Interviewer: The target is a bacterial YbjN domain-containing protein: MTKAKKFAVPGIRQISGGKDPLRLVKDFIIRMGFDPDRCQREVTLDNARWMVPTGEDEELEVLLEGLRTKTETTIYMGVNIVTVPIRGAYDLLAAALEIADGLIGIKVSLVGHYLVLSASLGAADISVDDIEYHYKLIVAQRSWFRDALADELGWDELNIS

The starting binder is this minibinder: MKRARKKSKQMHKLLSYAKDNGLMDPDAVEEAEDILDELDDVIDNPKDEKEARKRIFELQREFLHVFLRNAADLPVPIFLAIFNSN

The predicted pose of the binder on its target:
Amino acid sequence: MTKAKKFAVPGIRQISGGKDPLRLVKDFIIRMGFDPDRCQREVTLDNARWMVPTGEDEELEVLLEGLRTKTETTIYMGVNIVTVPIRGAYDLLAAALEIADGLIGIKVSLVGHYLVLSASLGAADISVDDIEYHYKLIVAQRSWFRDALADELGWDELNIS
Amino acid sequence: MKRARKKSKQMHKLLSYAKDNGLMDPDAVEEAEDILDELDDVIDNPKDEKEARKRIFELQREFLHVFLRNAADLPVPIFLAIFNSN
């Protein structure tokens, strides 16, 4: 007995694993107890974006990229850690890079004037559980990163806005 | 160390919830408890404040690694409610 295996048609994006990336993100948001339509922001043919609550009026960005144009859609999940000030930027960035060495499964980057804590995942072989896992990683480590940063710099408050 | 105590209380609440609801294997609970015991000792008995804060961040991440790998079934709303608690 021979299993028939379907091959991707050249030039057409295929979603390995049989799951629609849009449905994965929506199912994740539902499992969190939120309404995906209320979290949804921009939707284009190639990208989809949501803002998902993390508590205390802060939100996590979920961005699907390459829905049509890439061989594999990516899922980006990210939060702002702090706004980088004009004064003390070098000291803040140096401390942040030292602290970032200890992060688990996520990265820190400079995006505009923000330090951002994020993960990027290929959508082909992941589940809602994988998305939840990274959400928990980001939310917990954002809080602890802020503590570590404030302590390293000796600052009473960080600019979170 | 006020921030660190608050975070330690939240981590203890997370672990207690997982333990009480059978979400974690007993060996994983023991490992997580050992991490939190060391964390609390560092918070209470720092030898050098800078080294203590560095160790606190390490232990927090070690706890997170053990907890999330072993309590994957913890609902996100419960995680957020406890993690954002006072």
């Amino acid at each position: 007995m021979t299993k028939a295996k379907k091959f991707a048609v050249p030039g057409i994006r295929q979603i390995s694993g049989g799951k629609d990336p849009l449905r994965l993100v929506k199912d994740f948001i539902i499992r969190m107890g939120f309404d995906p339509d209320r979290c949804q922001r921009e939707v284009t043919l190639d990208n989809a974006r949501w803002m998902v609550p993390t508590g205390e009026d802060e939100e996590l960005e979920v961005l699907l990229e390459g829905l049509r144009t890439k061989t594999e859609t990516t899922i980006y999940m990210g939060v702002n850690i702090v706004t980088v000030p004009i004064r003390g930027a070098y000291d803040l960035l140096a401390a942040a890079l030292e602290i970032a060495d200890g992060l688990i499964g996520i990265k820190v980057s400079l995006v505009g004037h923000y330090l951002v804590l994020s993960a990027s995942l290929g959508a082909a072989d992941i589940s809602v559980d994988d998305i939840e896992y990274h959400y928990k990683l980001i939310v917990a480590q954002r809080s602890w990163f802020r503590d570590a940063l404030a302590d390293e710099l000796g600052w009473d408050e960080l600019n979170i806005s | 160390m006020k921030r660190a105590r608050k975070k330690s209380k939240q981590m203890h609440k997370l672990l207690s919830y997982a333990k009480d609801n059978g979400l974690m294997d007993p060996d994983a609970v023991e490992e997580a408890e050992d991490i939190l015991d060391e964390l609390d000792d560092v918070i209470d008995n720092p030898k050098d404040e800078k080294e203590a804060r560095k160790r606190i961040f390490e232990l927090q991440r070690e706890f997170l690694h053990v907890f999330l790998r072993n309590a994957a079934d913890l609902p996100v709303p419960i995680f957020l409610a406890i993690f954002n608690s006072n």

Every structure and binding effect discussed here is predicted by computation, not measured.

What happens with L64F, in the binder's third helix?

Designer: Computed binding goes down. Leucine nestles among the target's L137, A140, Q141 and W144, whereas phenylalanine keeps only A140. The rigid ring probably fits this spot poorly.

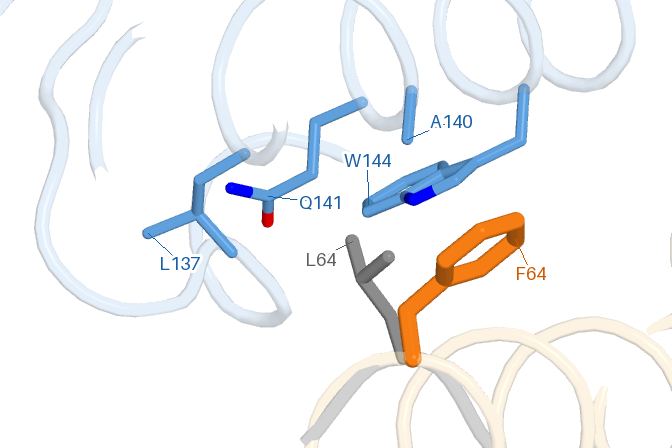
L64F beside target L137, A140, Q141 and W144, with the old side chain gray, the new one orange and target residues blue. The close-ups each come from a single predicted structure, whose polar contacts are dashed; the discussion ignores those that don't recur across predictions.

Interviewer: And L80F, in the fourth helix?

Designer: It is predicted to be very harmful. The side chain leaves target Y135 for M32, P53, T54 and G55, while binder R61 loses target I104. Touching more residues need not mean fitting better.

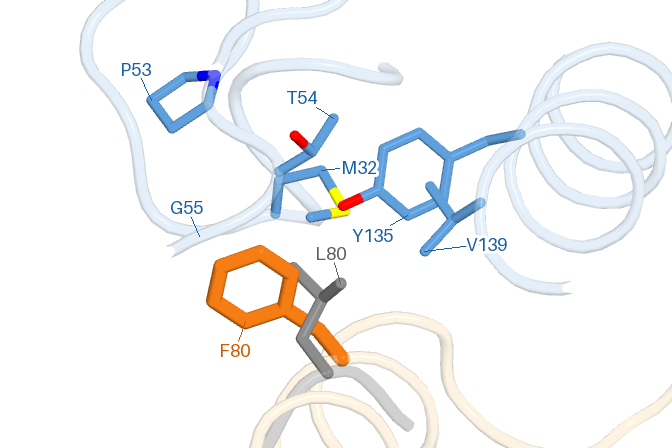
L80F with target M32, P53, T54, G55 and Y135.

Interviewer: What does R3Y do in the first helix?

Designer: This change is predicted to be harmful. Tyrosine still lies against target D147 but, being uncharged, cannot keep arginine's salt bridge to D151. A new bridge from binder R53 to target E152 apparently does not compensate.

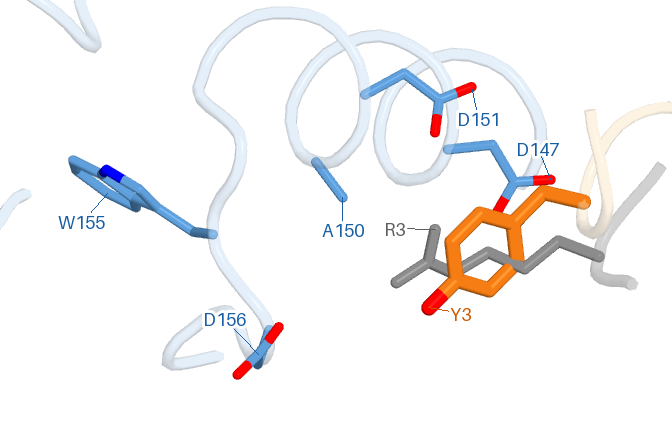
R3Y near target D147, D151 and W155.

Interviewer: How about R61Q, in the third helix?

Designer: Computed binding goes up, and this candidate becomes the parent sequence. Arginine touches target G102 and I104 and hydrogen-bonds to the G102 backbone; glutamine instead hydrogen-bonds to target Q141. The shorter, neutral side chain may let the binder settle better, since its R3, K50 and F57 gain contacts with target W155, E152 and L103, respectively.

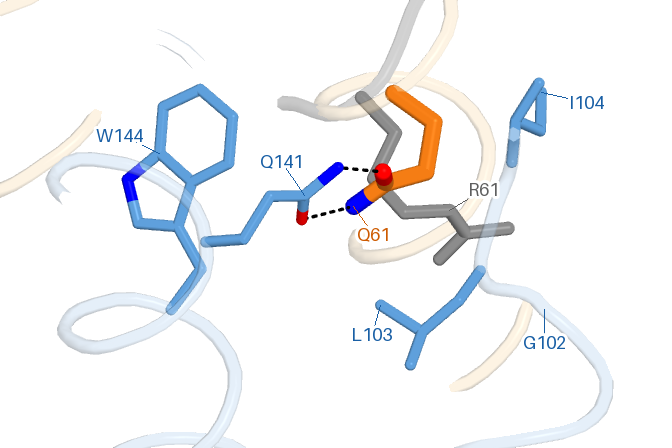
R61Q among target G102, L103, I104 and Q141.

Interviewer: What about P77K, in the fourth helix?

Designer: It is predicted to be harmless, but brings no gain and is not kept. Proline and lysine both merely graze target M32, suggesting that this position contributes little.

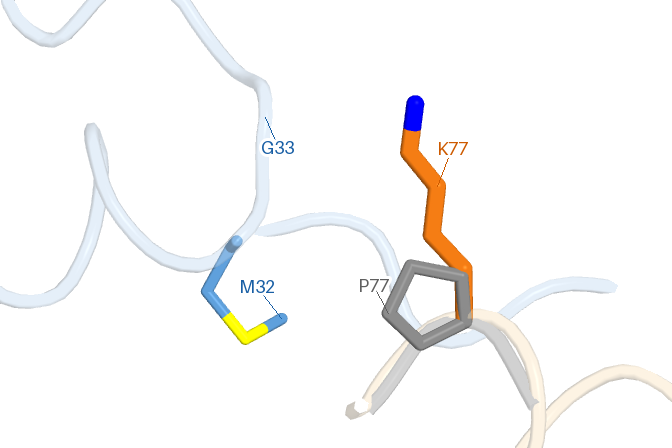
P77K beside target M32 and G33.

Interviewer: What follows from R3E?

Designer: Computed binding goes down sharply. In the parent sequence, arginine rests against target D147, pairs with D151 and hydrogen-bonds to the backbone of W155 and D156. Glutamate gives up those bonds and brings a negative charge close to D147, which probably repels it.

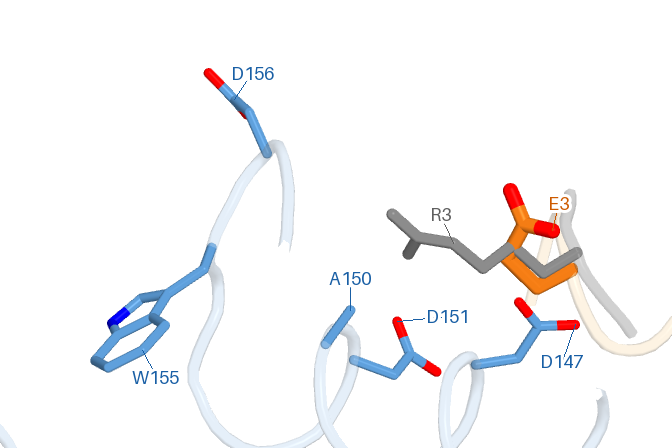
R3E with target D147, D151, W155 and D156.

Interviewer: And R3Y, now that the binder carries Q61?

Designer: Again it is predicted to be harmful, though less so than glutamate. Tyrosine retains target D147 but loses the salt bridge and backbone hydrogen bonds. It seems that removing the positive charge costs something, and reversing it costs more.

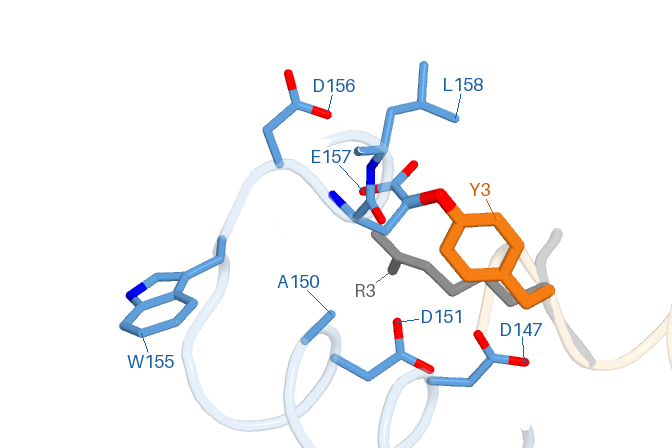
R3Y with target D147, D151, W155, D156 and E157.

Interviewer: How does F79V fare in the fourth helix?

Designer: Computed binding goes far down. Valine still touches target K136, as phenylalanine does, although binder F83 loses target S143. The contacts hardly explain so large a drop; perhaps the ring covers the lysine's hydrocarbon stem better.

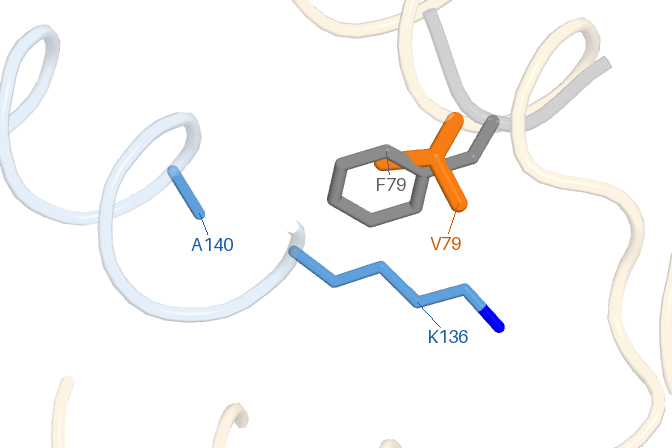
F79V beside target K136 and A140.

Interviewer: What about L68R, in the third helix?

Designer: That is predicted to be very harmful. Leucine lies against target Y133, K136 and L137. The arginine candidate cannot be placed reliably on the target, so its contacts are unknown, but a charge plausibly suits this largely nonpolar patch poorly, especially beside a lysine.

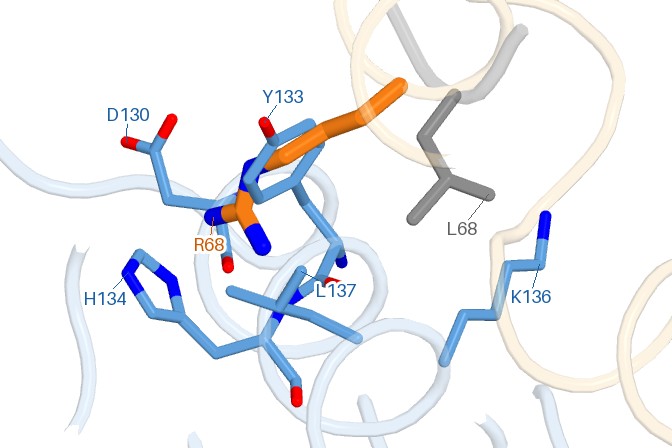
L68R overlaid on the parent's pose, with target Y133, K136 and L137.

Interviewer: And V76F, in the fourth helix?

Designer: Computed binding drops steeply. Valine sits among target M32, E132 and Y135; phenylalanine keeps M32 and Y135 but loses E132. Both are hydrophobic, so size or shape is the likely problem.

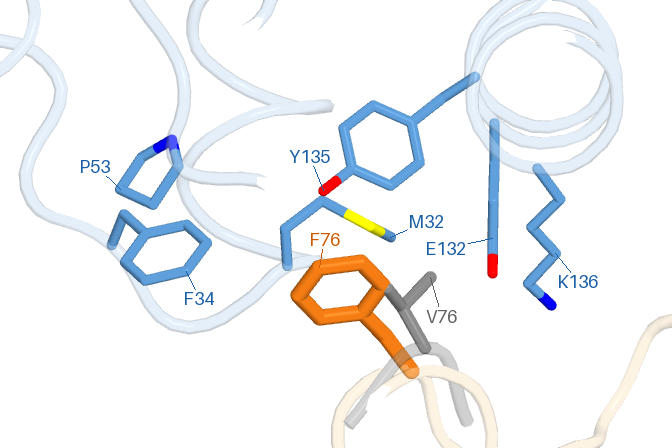
V76F among target M32, E132 and Y135.

Interviewer: What does V76D do there?

Designer: It too is predicted to be very harmful. Aspartate gains a salt bridge to target K136, but loses Y135 and sits close to the negative E132. Repulsion and the cost of shielding a charge from water may outweigh the bridge.

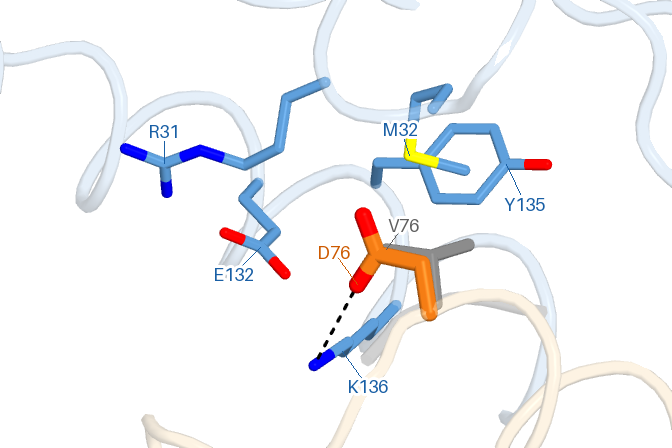
V76D with target M32, E132, Y135 and K136.

Interviewer: Further along that helix, what about F83T?

Designer: Computed binding is essentially unchanged, and the parent sequence stays. Phenylalanine touches target A140, S143 and W144, while threonine makes no lasting contact. Binder K7 gains packing against target S143, which might compensate, or the ring may simply matter little.

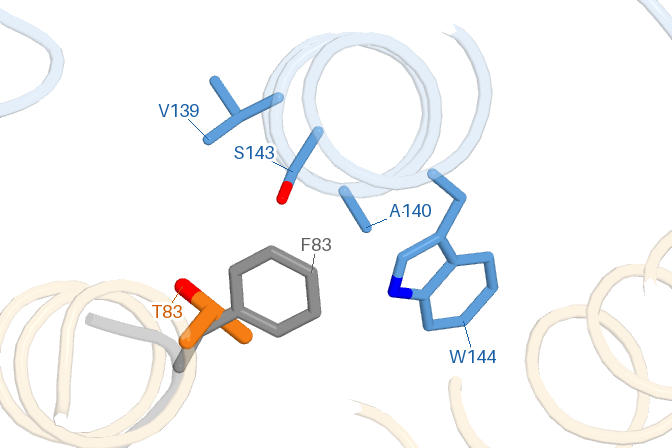
F83T near target V139, A140, S143 and W144.

Interviewer: How does F79E turn out?

Designer: The change is predicted to be strongly harmful. Glutamate keeps the contact with target K136 and adds a salt bridge, but binder L74 loses its backbone hydrogen bond to that lysine, and binder V76 loses target E132 and Y135. The new pairing seems to come at its neighbours' expense.

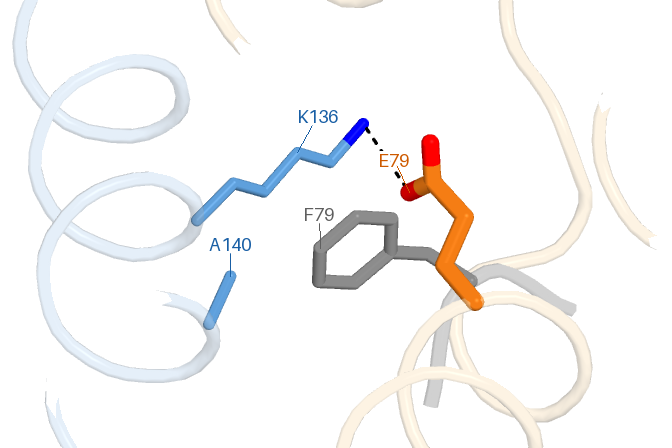
F79E beside target K136 and A140.

Interviewer: And V76K?

Designer: Computed binding goes down a long way. Lysine keeps only target M32, losing Y135 and E132 despite the latter's opposite charge. Taken with phenylalanine and aspartate, this suggests a site for something compact and nonpolar.

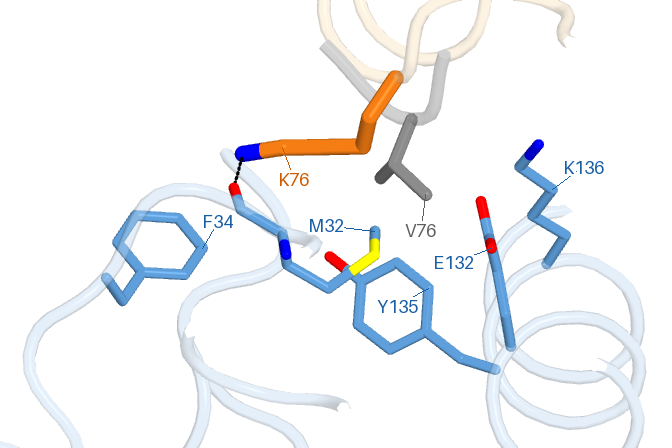
V76K with target M32, E132 and Y135.

Interviewer: What happens with L80T?

Designer: It is predicted to be harmless, and is not carried forward. Leucine here touches target T54 and Y135; threonine keeps T54 and hydrogen-bonds to Y135. Since phenylalanine loses Y135, modest size and staying near that tyrosine may matter more than hydrophobicity.

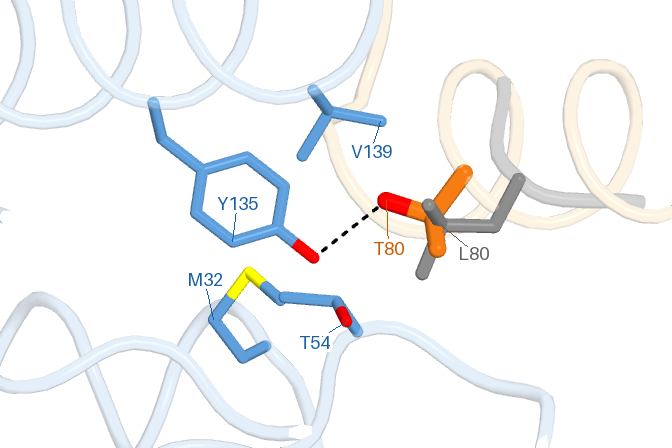
L80T near target M32, T54, Y135 and V139.

Interviewer: And M11L, in the first helix?

Designer: Computed binding holds about level, so methionine stays. Either side chain leans on target W144, and one hydrophobic residue appears able to stand in for the other.

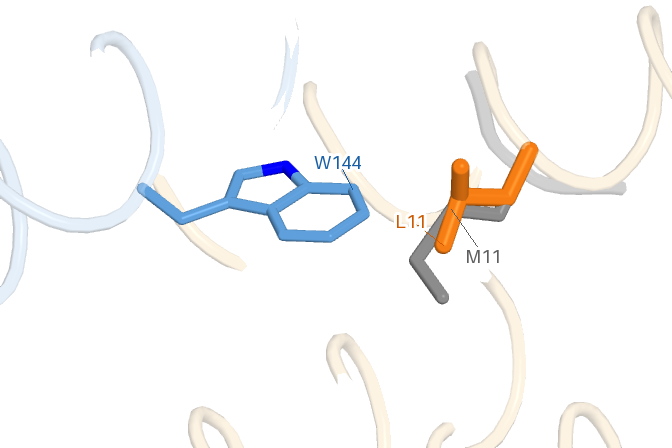
M11L beside target W144.

Interviewer: What does H65Q do in the third helix?

Designer: It is predicted to be helpful, and joins R61Q in the parent sequence. Histidine touches target I104 and hydrogen-bonds to Y133, while glutamine keeps only I104. Elsewhere, binder F79 gains target V139 and binder F57 loses target L103. These contacts do not clearly explain the gain.

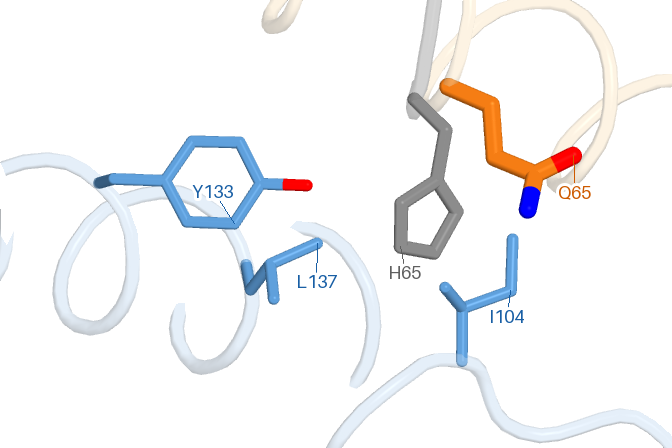
H65Q with target I104, Y133 and L137.

Interviewer: With Q65 in the binder, what about Q61R?

Designer: Computed binding goes down sharply, so glutamine stays. It touches target I104 and Q141, whereas arginine reaches only I104. Both comparisons at this position suggest that engaging Q141 is valuable.

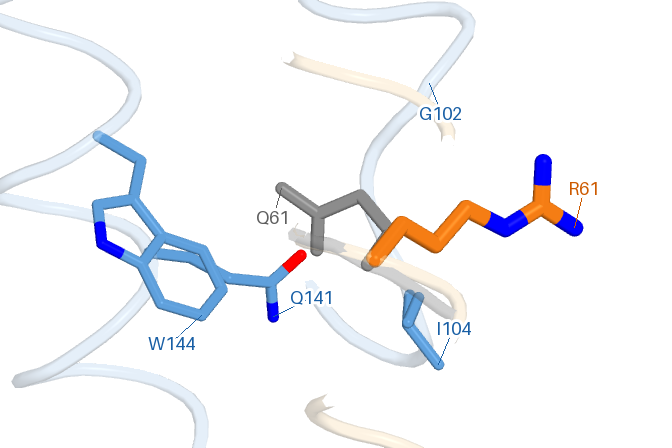
Q61R among target G102, I104, Q141 and W144.

Interviewer: Which candidate is best overall?

Designer: The one carrying R61Q and H65Q, with a confidently modelled interface and computed binding far above the start: MKRARKKSKQMHKLLSYAKDNGLMDPDAVEEAEDILDELDDVIDNPKDEKEARKRIFELQQEFLQVFLRNAADLPVPIFLAIFNSN

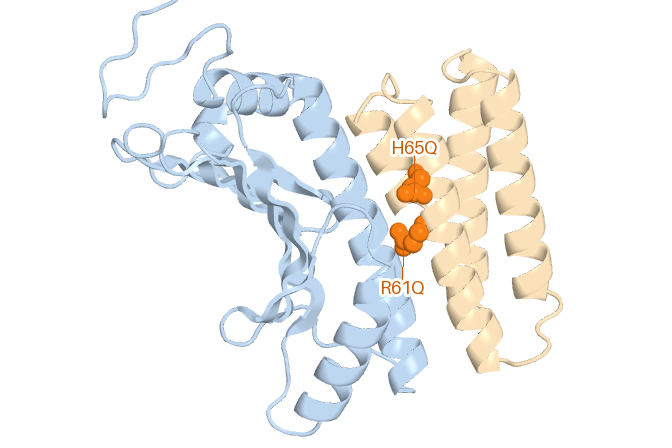
The final complex, with the target pale blue, the binder pale orange and the R61Q and H65Q side chains as orange spheres.

Interviewer: What does this target want from a binder?

Designer: The predictions favor closely fitted nonpolar side chains along the target helix that includes E132 to W144. On the binder, that means leucines at 64 and 68, a compact valine at 76 and phenylalanine at 79. They also favor arginine at binder position 3, facing the target's acidic D147 and D151, and glutamines at 61 and 65 near target I104, with the former reaching Q141. Binder K7, F57 and Q60 also meet target W144, though no change tests them directly.

Binder positions 11, 77, 80 and 83 tolerate leucine, lysine, threonine and threonine, respectively. The predictions argue against phenylalanine at 64, 76 or 80, arginine at 61 or 68, either charge at 76, and giving up the ring at 79 or the positive charge at 3. A new salt bridge to target K136 does not appear to repay the nonpolar fit it replaces.